A cysteine on the face of a helix, with a leucine one turn away, marks the middle of this binding site on a YraN family protein from Marivivens. Arginines cluster at one end of the site, while a strand and nearby loops line the other. The binder is a helical miniprotein of 68 residues.

Target sequence: MTAKARRGSLAYHSGVAAEGIVERAYEERGAEIIERRWRGRAGEIDLIARHQNLTVFIEVKASSRHDTAAMHLRKRQLERICLSACDYMAKHAKGKAMRIDLATVDGAGQVRVYENISFDL

Starting binder sequence: SREEKYEEALSALADAATELLEESGDDDPEYREIIRLLLRTNILYASGKLSIDEVKRAVRELNRRKKR

Nothing here is measured: the structures are models, and every effect comes from comparing predicted interfaces. Each step makes one or more replacements in the parent, the best binder up to that point.

What does L39V do to the binder's second helix, where Leu39 rests against the target's Cys82, Ser118 and Leu121?

Prediction: The variant is predicted to bind better and becomes the parent. Val39 keeps Ser118 and Leu121 but gives up Cys82. A shorter nonpolar side chain may fit this space more comfortably.

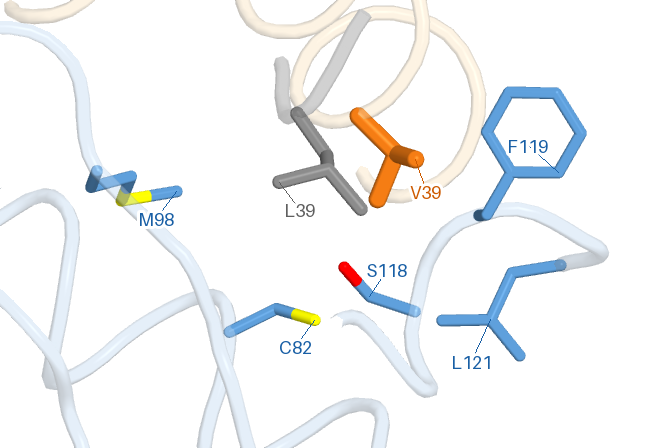
L39V beside target Cys82, Ser118 and Leu121, with the old side chain in gray, the new one in orange and target residues in blue. These views use one predicted model apiece and draw its polar contacts as dashes; the text goes by what most predictions agree on, which may be fewer bonds.

How does D27N fare in the loop between the binder's helices, where Asp27 lies against the target's Arg76?

Prediction: It is predicted to be harmless, and the parent stays. Asn27 only grazes Arg76, and the binder's Arg32 no longer sits near that like charge. The two effects may cancel, or both may be minor.

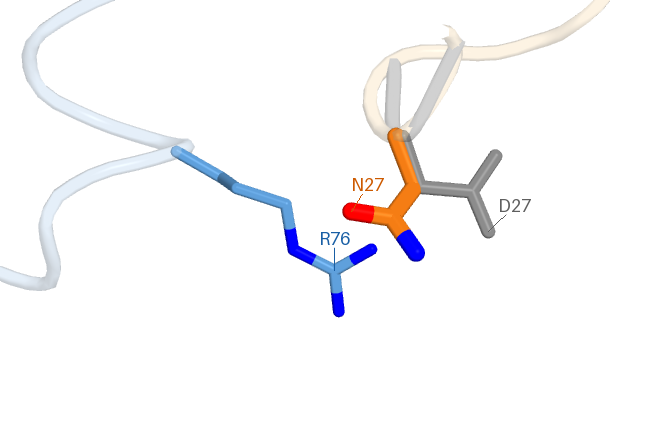
D27N beside target Arg76.

What follows from L38Q, given that Leu38 in the binder's second helix touches the target's Cys86?

Prediction: This variant falls far behind in silico and is dropped. The model cannot place it on the target with confidence. The surface around Cys86 is largely nonpolar and probably offers a buried amide too little hydrogen bonding.

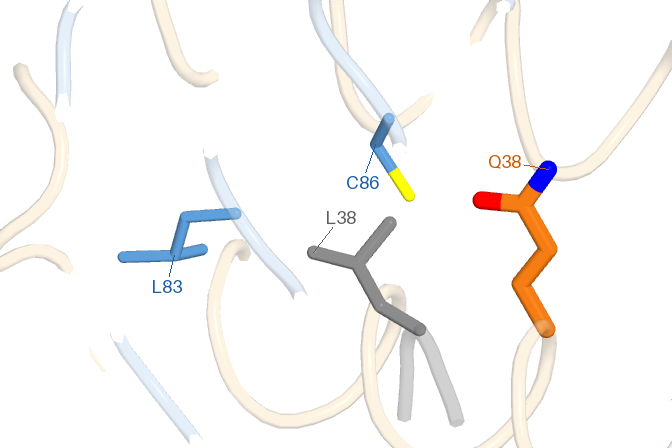
L38Q with target Leu83 and Cys86.

What about E7F/L21V in the binder's first helix? Glu7 brushes the target's Lys94 and Gly95, while Leu21 sits against its Ala42 and Arg80.

Prediction: The pair is predicted to be very harmful, leaving no reliable binding arrangement. Valine may be too short to do the leucine's job, or the phenyl ring may crowd the target's loop, but the two cannot be judged separately.

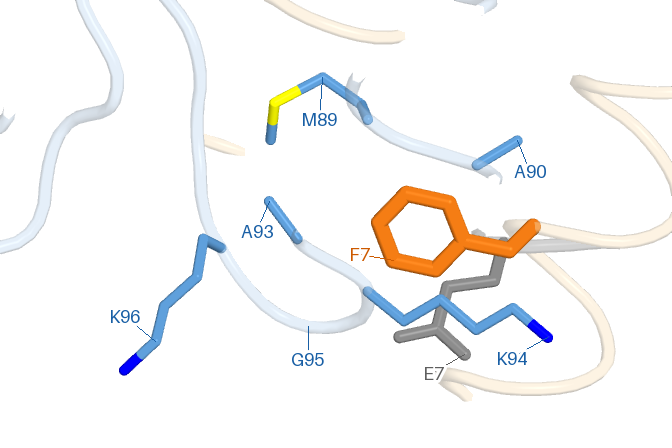
E7F near target Ala93, Lys94 and Gly95.

How does L38A compare with the parent, whose Leu38 still meets the target's Cys86?

Prediction: It comes out ahead in the prediction and is carried forward. Ala38 makes only light contact with target Cys86 and Met98, but the binder's Ala14 now reaches Cys86 and its Glu7 reaches Ala93. A small side chain seems to let the first helix settle closer, without the cost of burying a polar group such as glutamine's.

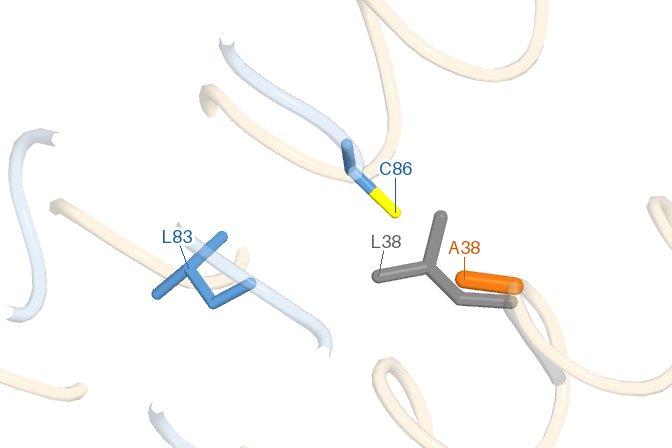
L38A with target Leu83 and Cys86.

What does E7R do, now that the binder's Glu7 rests on the target's Ala93?

Prediction: The modelled binding is about level, so Glu7 stays. Arg7 leans on target Ala90 instead. Since reversing the charge matters so little, this position probably makes no important electrostatic contribution.

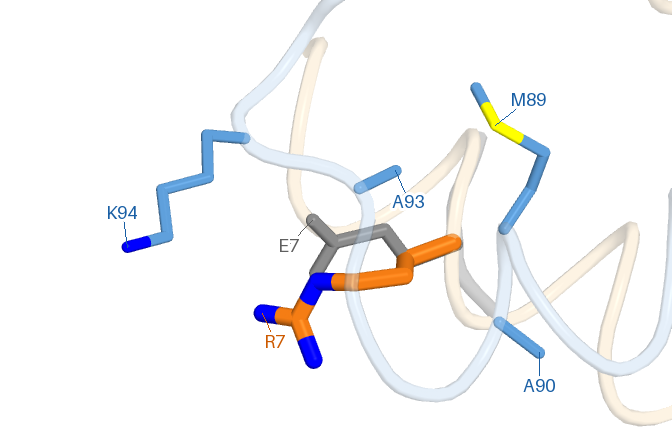
E7R near target Ala90 and Ala93.

What happens with R32Q/I35N in the binder's second helix? Arg32 forms a salt bridge with the target's Glu79, close to the like charge of its Lys75, and Ile35 lies against Glu79 and Leu83.

Prediction: The variant underperforms badly in silico, and its position on the target is uncertain. It removes a charge pair and makes a nonpolar contact polar. Either change could be responsible.

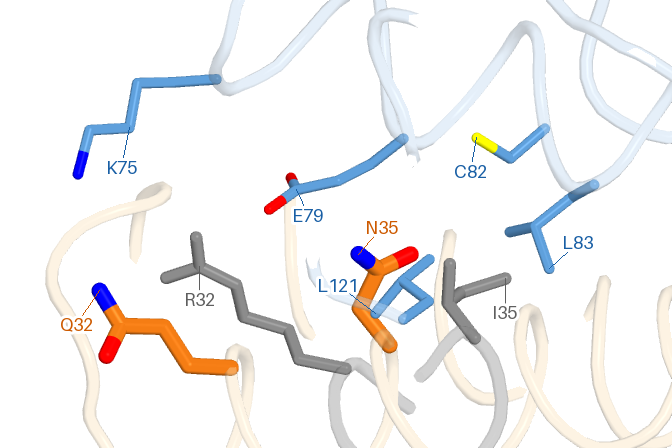
R32Q/I35N with target Lys75, Glu79 and Leu83.

How does N42F fare? The binder's Asn42, in the second helix, touches the target's Met98 and hydrogen bonds to its backbone.

Prediction: It is predicted to bind much worse. Phe42 reaches target Cys82, Ala85, Cys86, Met89 and Met98, but the hydrogen bond is gone and the binder shifts. Binder Glu3, Asp26 and Arg32 lose their packing against Gly95, Arg80 and Glu79, respectively, and binder Arg36 approaches the target's positive Lys75. The ring appears to win its nonpolar contacts, along with new ones for binder Val39, at the expense of the overall fit.

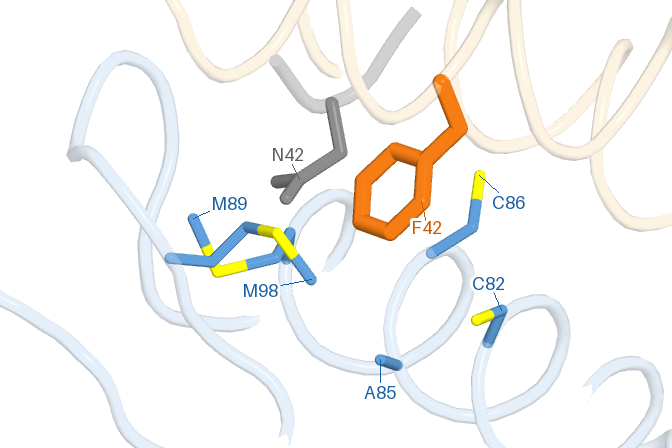
N42F with target Cys82, Ala85, Cys86, Met89 and Met98, the old binder laid onto the new pose.

What comes of L21M/I43L? The binder's Leu21 contacts target Ala42 and Arg80, and Ile43, in its second helix, contacts target Phe119.

Prediction: The pair comes out far behind in the prediction. Leu43 still touches Phe119, while Met21 keeps Ala42 but trades Arg80 for Leu83. The binder's Asp26 also stops packing against Arg80. Loosening around that arginine may contribute, though these modest changes do not explain so large a drop, and neither replacement is tested alone.

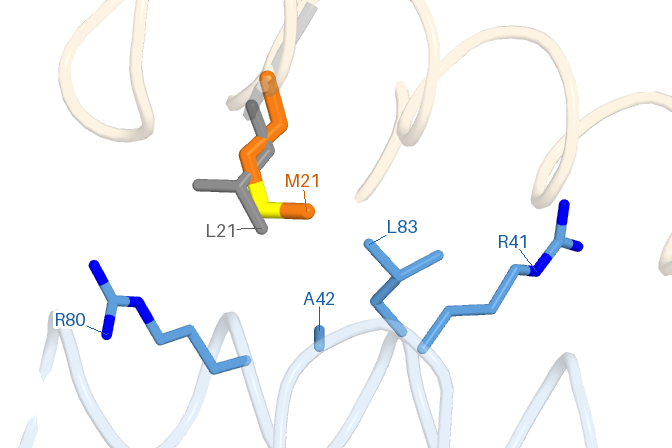
L21M with target Ala42, Arg80 and Leu83.

What does I35K do by itself, where the binder's Ile35 covers the target's Glu79 and Leu83?

Prediction: It is predicted to be severely harmful, and no dependable complex emerges. Although Glu79 could in principle pair with a lysine, this spot seems to need nonpolar packing. That would also fit the result of R32Q/I35N.

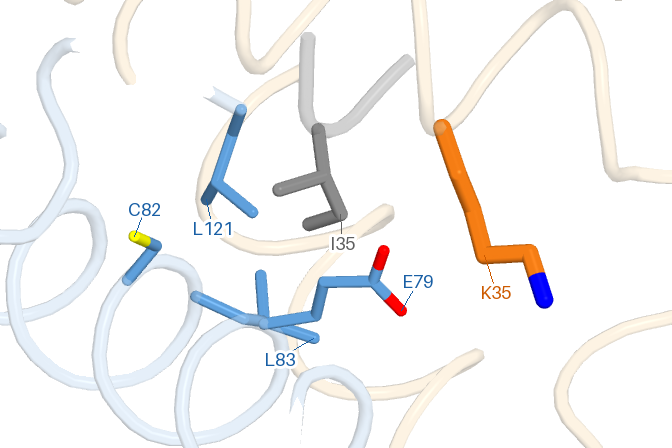
I35K with target Glu79, Cys82 and Leu83, the variant laid onto the earlier design's pose.

How does D15N affect the binder's first helix, where Asp15 makes a salt bridge with the target's Arg41?

Prediction: Predicted binding hardly changes, and the parent is retained. Asn15 hydrogen bonds to Arg41, while the binder's Ala14 loses contact with target Cys86. A neutral polar partner apparently serves this arginine about as well as a charged one.

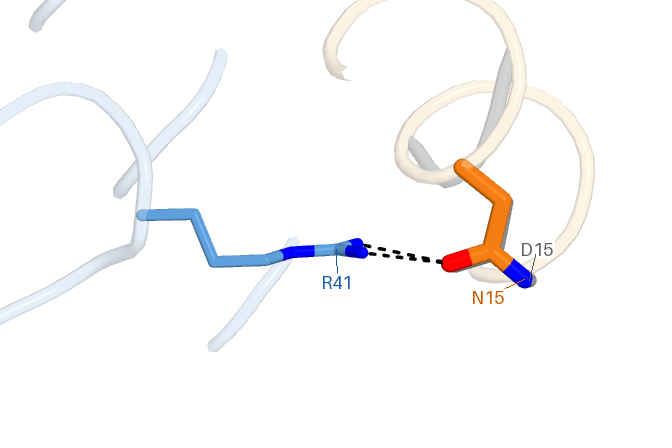
D15N beside target Arg41.

What about E7Q/Y45R, with the binder's Glu7 on target Ala93 and its Tyr45, in the second helix, on target Ala97?

Prediction: The variant is predicted to bind far worse and has no trustworthy placement. Because position 7 tolerates arginine, suspicion falls on Y45R, which swaps a flat ring for a positive charge near the target's Lys94 and Lys96. That remains an inference, since both replacements come together.

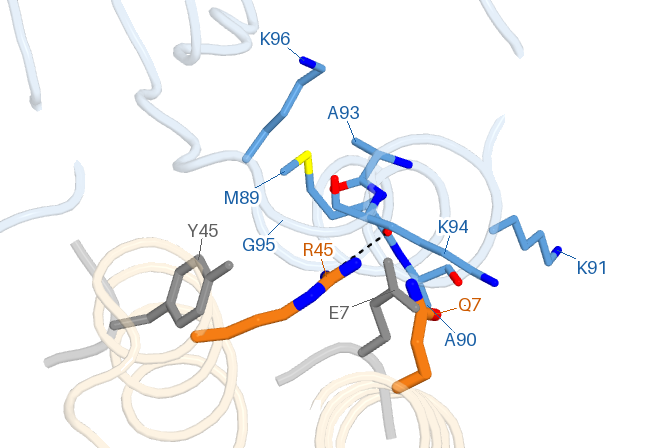
E7Q/Y45R near target Ala93, Lys94, Gly95 and Lys96.

What does A17G do in the binder's first helix, where Ala17 touches the target's Leu83?

Prediction: It comes out roughly even in the prediction and is not adopted. Gly17 hardly meets Leu83, binder Ile35 loses that leucine, and binder Asp26 stops packing on Arg80. Meanwhile binder Val39 reaches target Phe119, and Tyr45 touches target Gly95 and hydrogen bonds to its backbone. Gains at one end may offset losses at the other.

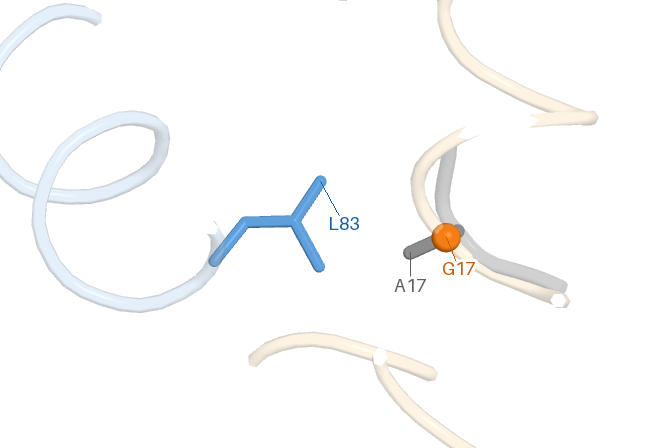
A17G beside target Leu83.

How does R36K/I43Q fare in the binder's second helix, where Arg36 rests on the target's Leu121 and Ile43 on its Phe119?

Prediction: The pair outperforms the parent in silico and takes its place. Lys36 keeps the Leu121 contact, and Gln43 hydrogen bonds to the backbone of Phe119. Binder Tyr45 gains target Gly95 and Lys96, although Asp26 loses its packing on target Arg80. The new hydrogen bond is a plausible cause, but the credit belongs to the pair.

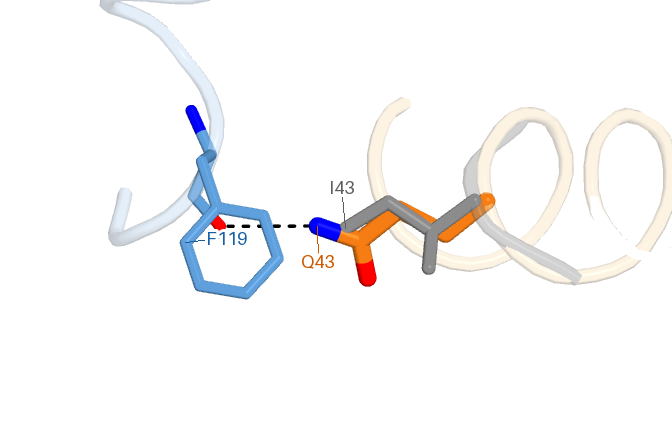
I43Q beside target Phe119.

What follows from R32P, given that the binder's Arg32 lies against target Lys75 and Glu79 and forms a salt bridge with the latter?

Prediction: It underperforms by a wide margin in silico. Pro32 scarcely reaches Glu79, which the binder's Tyr31 now touches. Farther off, binder Leu21 loses target Arg80, Tyr45 loses Gly95, and Gln43 loses its hydrogen bond to Phe119. The missing salt bridge may matter, and proline may also distort the helix.

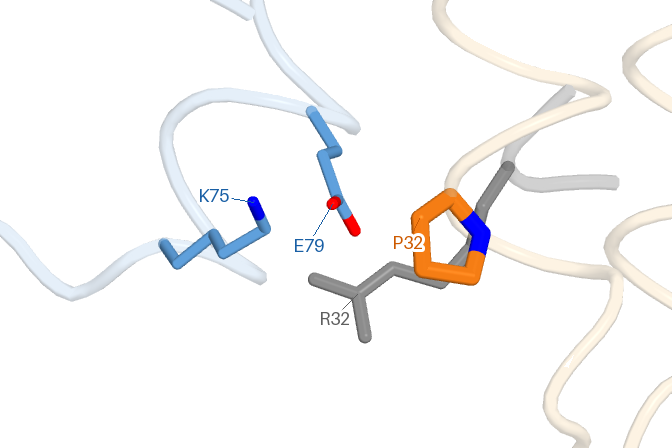
R32P with target Lys75 and Glu79.

What does E3D/S11A do in the binder's first helix? Glu3 touches target Lys94 and Gly95 and hydrogen bonds to their backbone, while Ser11 skims target Ala90.

Prediction: The pair is predicted to be harmless but brings no gain, so the parent stands. The shorter Asp3 loses the hydrogen bonds and only brushes Gly95, and Ala11 stays in slight contact with Ala90. These contacts at the rim probably count for little.

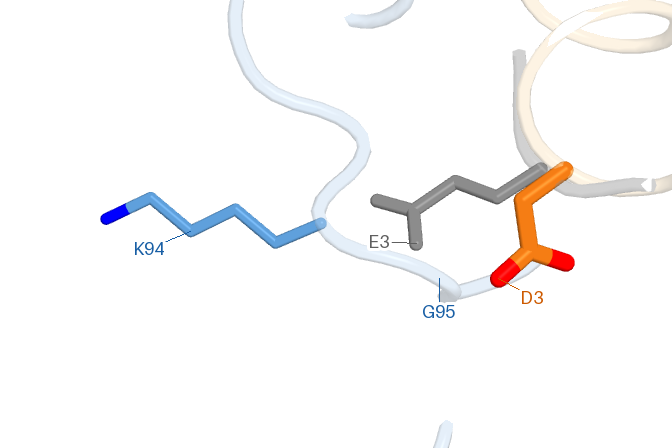
E3D near target Lys94 and Gly95.

The best design overall carries R36K/L38A/L39V/I43Q. It is predicted to bind far better than the starting binder, and its interface is modelled with confidence.

Final binder sequence: SREEKYEEALSALADAATELLEESGDDDPEYREIIKLAVRTNQLYASGKLSIDEVKRAVRELNRRKKR

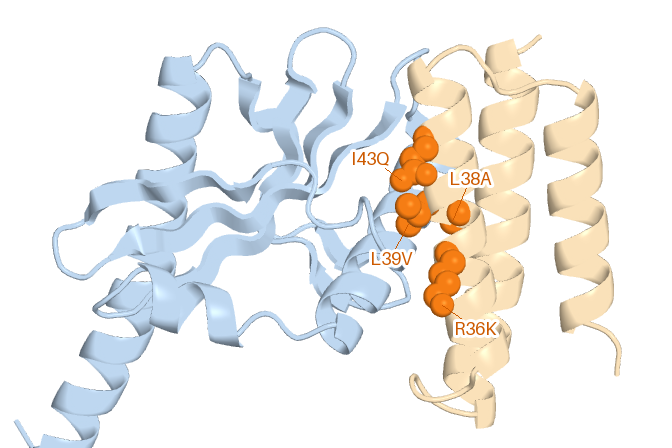
The whole final complex, with the target in pale blue, the binder in pale orange and the side chains that differ from the start as orange spheres.

So what does this target want from a binder? At the center, the predictions favor compact nonpolar side chains on the second helix: isoleucine at binder position 35 against target Glu79, Cys82 and Leu83, alanine at 38 near Cys86, and valine at 39 against Ser118. Beyond that patch they favor side chains that hydrogen bond to the target's backbone, with binder Asn42 reaching Met98, Gln43 reaching Phe119 and Tyr45 reaching Gly95. The evidence for positions 43 and 45 comes only from paired replacements.

At the charged end, the favored design keeps binder Arg32 paired with target Glu79, Asp26 with Arg76 and Arg80, and Leu21 against Ala42 and Arg80. Binder positions 3, 7, 11, 15, 17 and 27 each accept at least one alternative with little predicted effect. The predictions argue against polar or charged side chains at 35, glutamine at 38, a bulky ring at 42 and proline at 32, and they suggest caution in replacing Leu21 or Tyr45.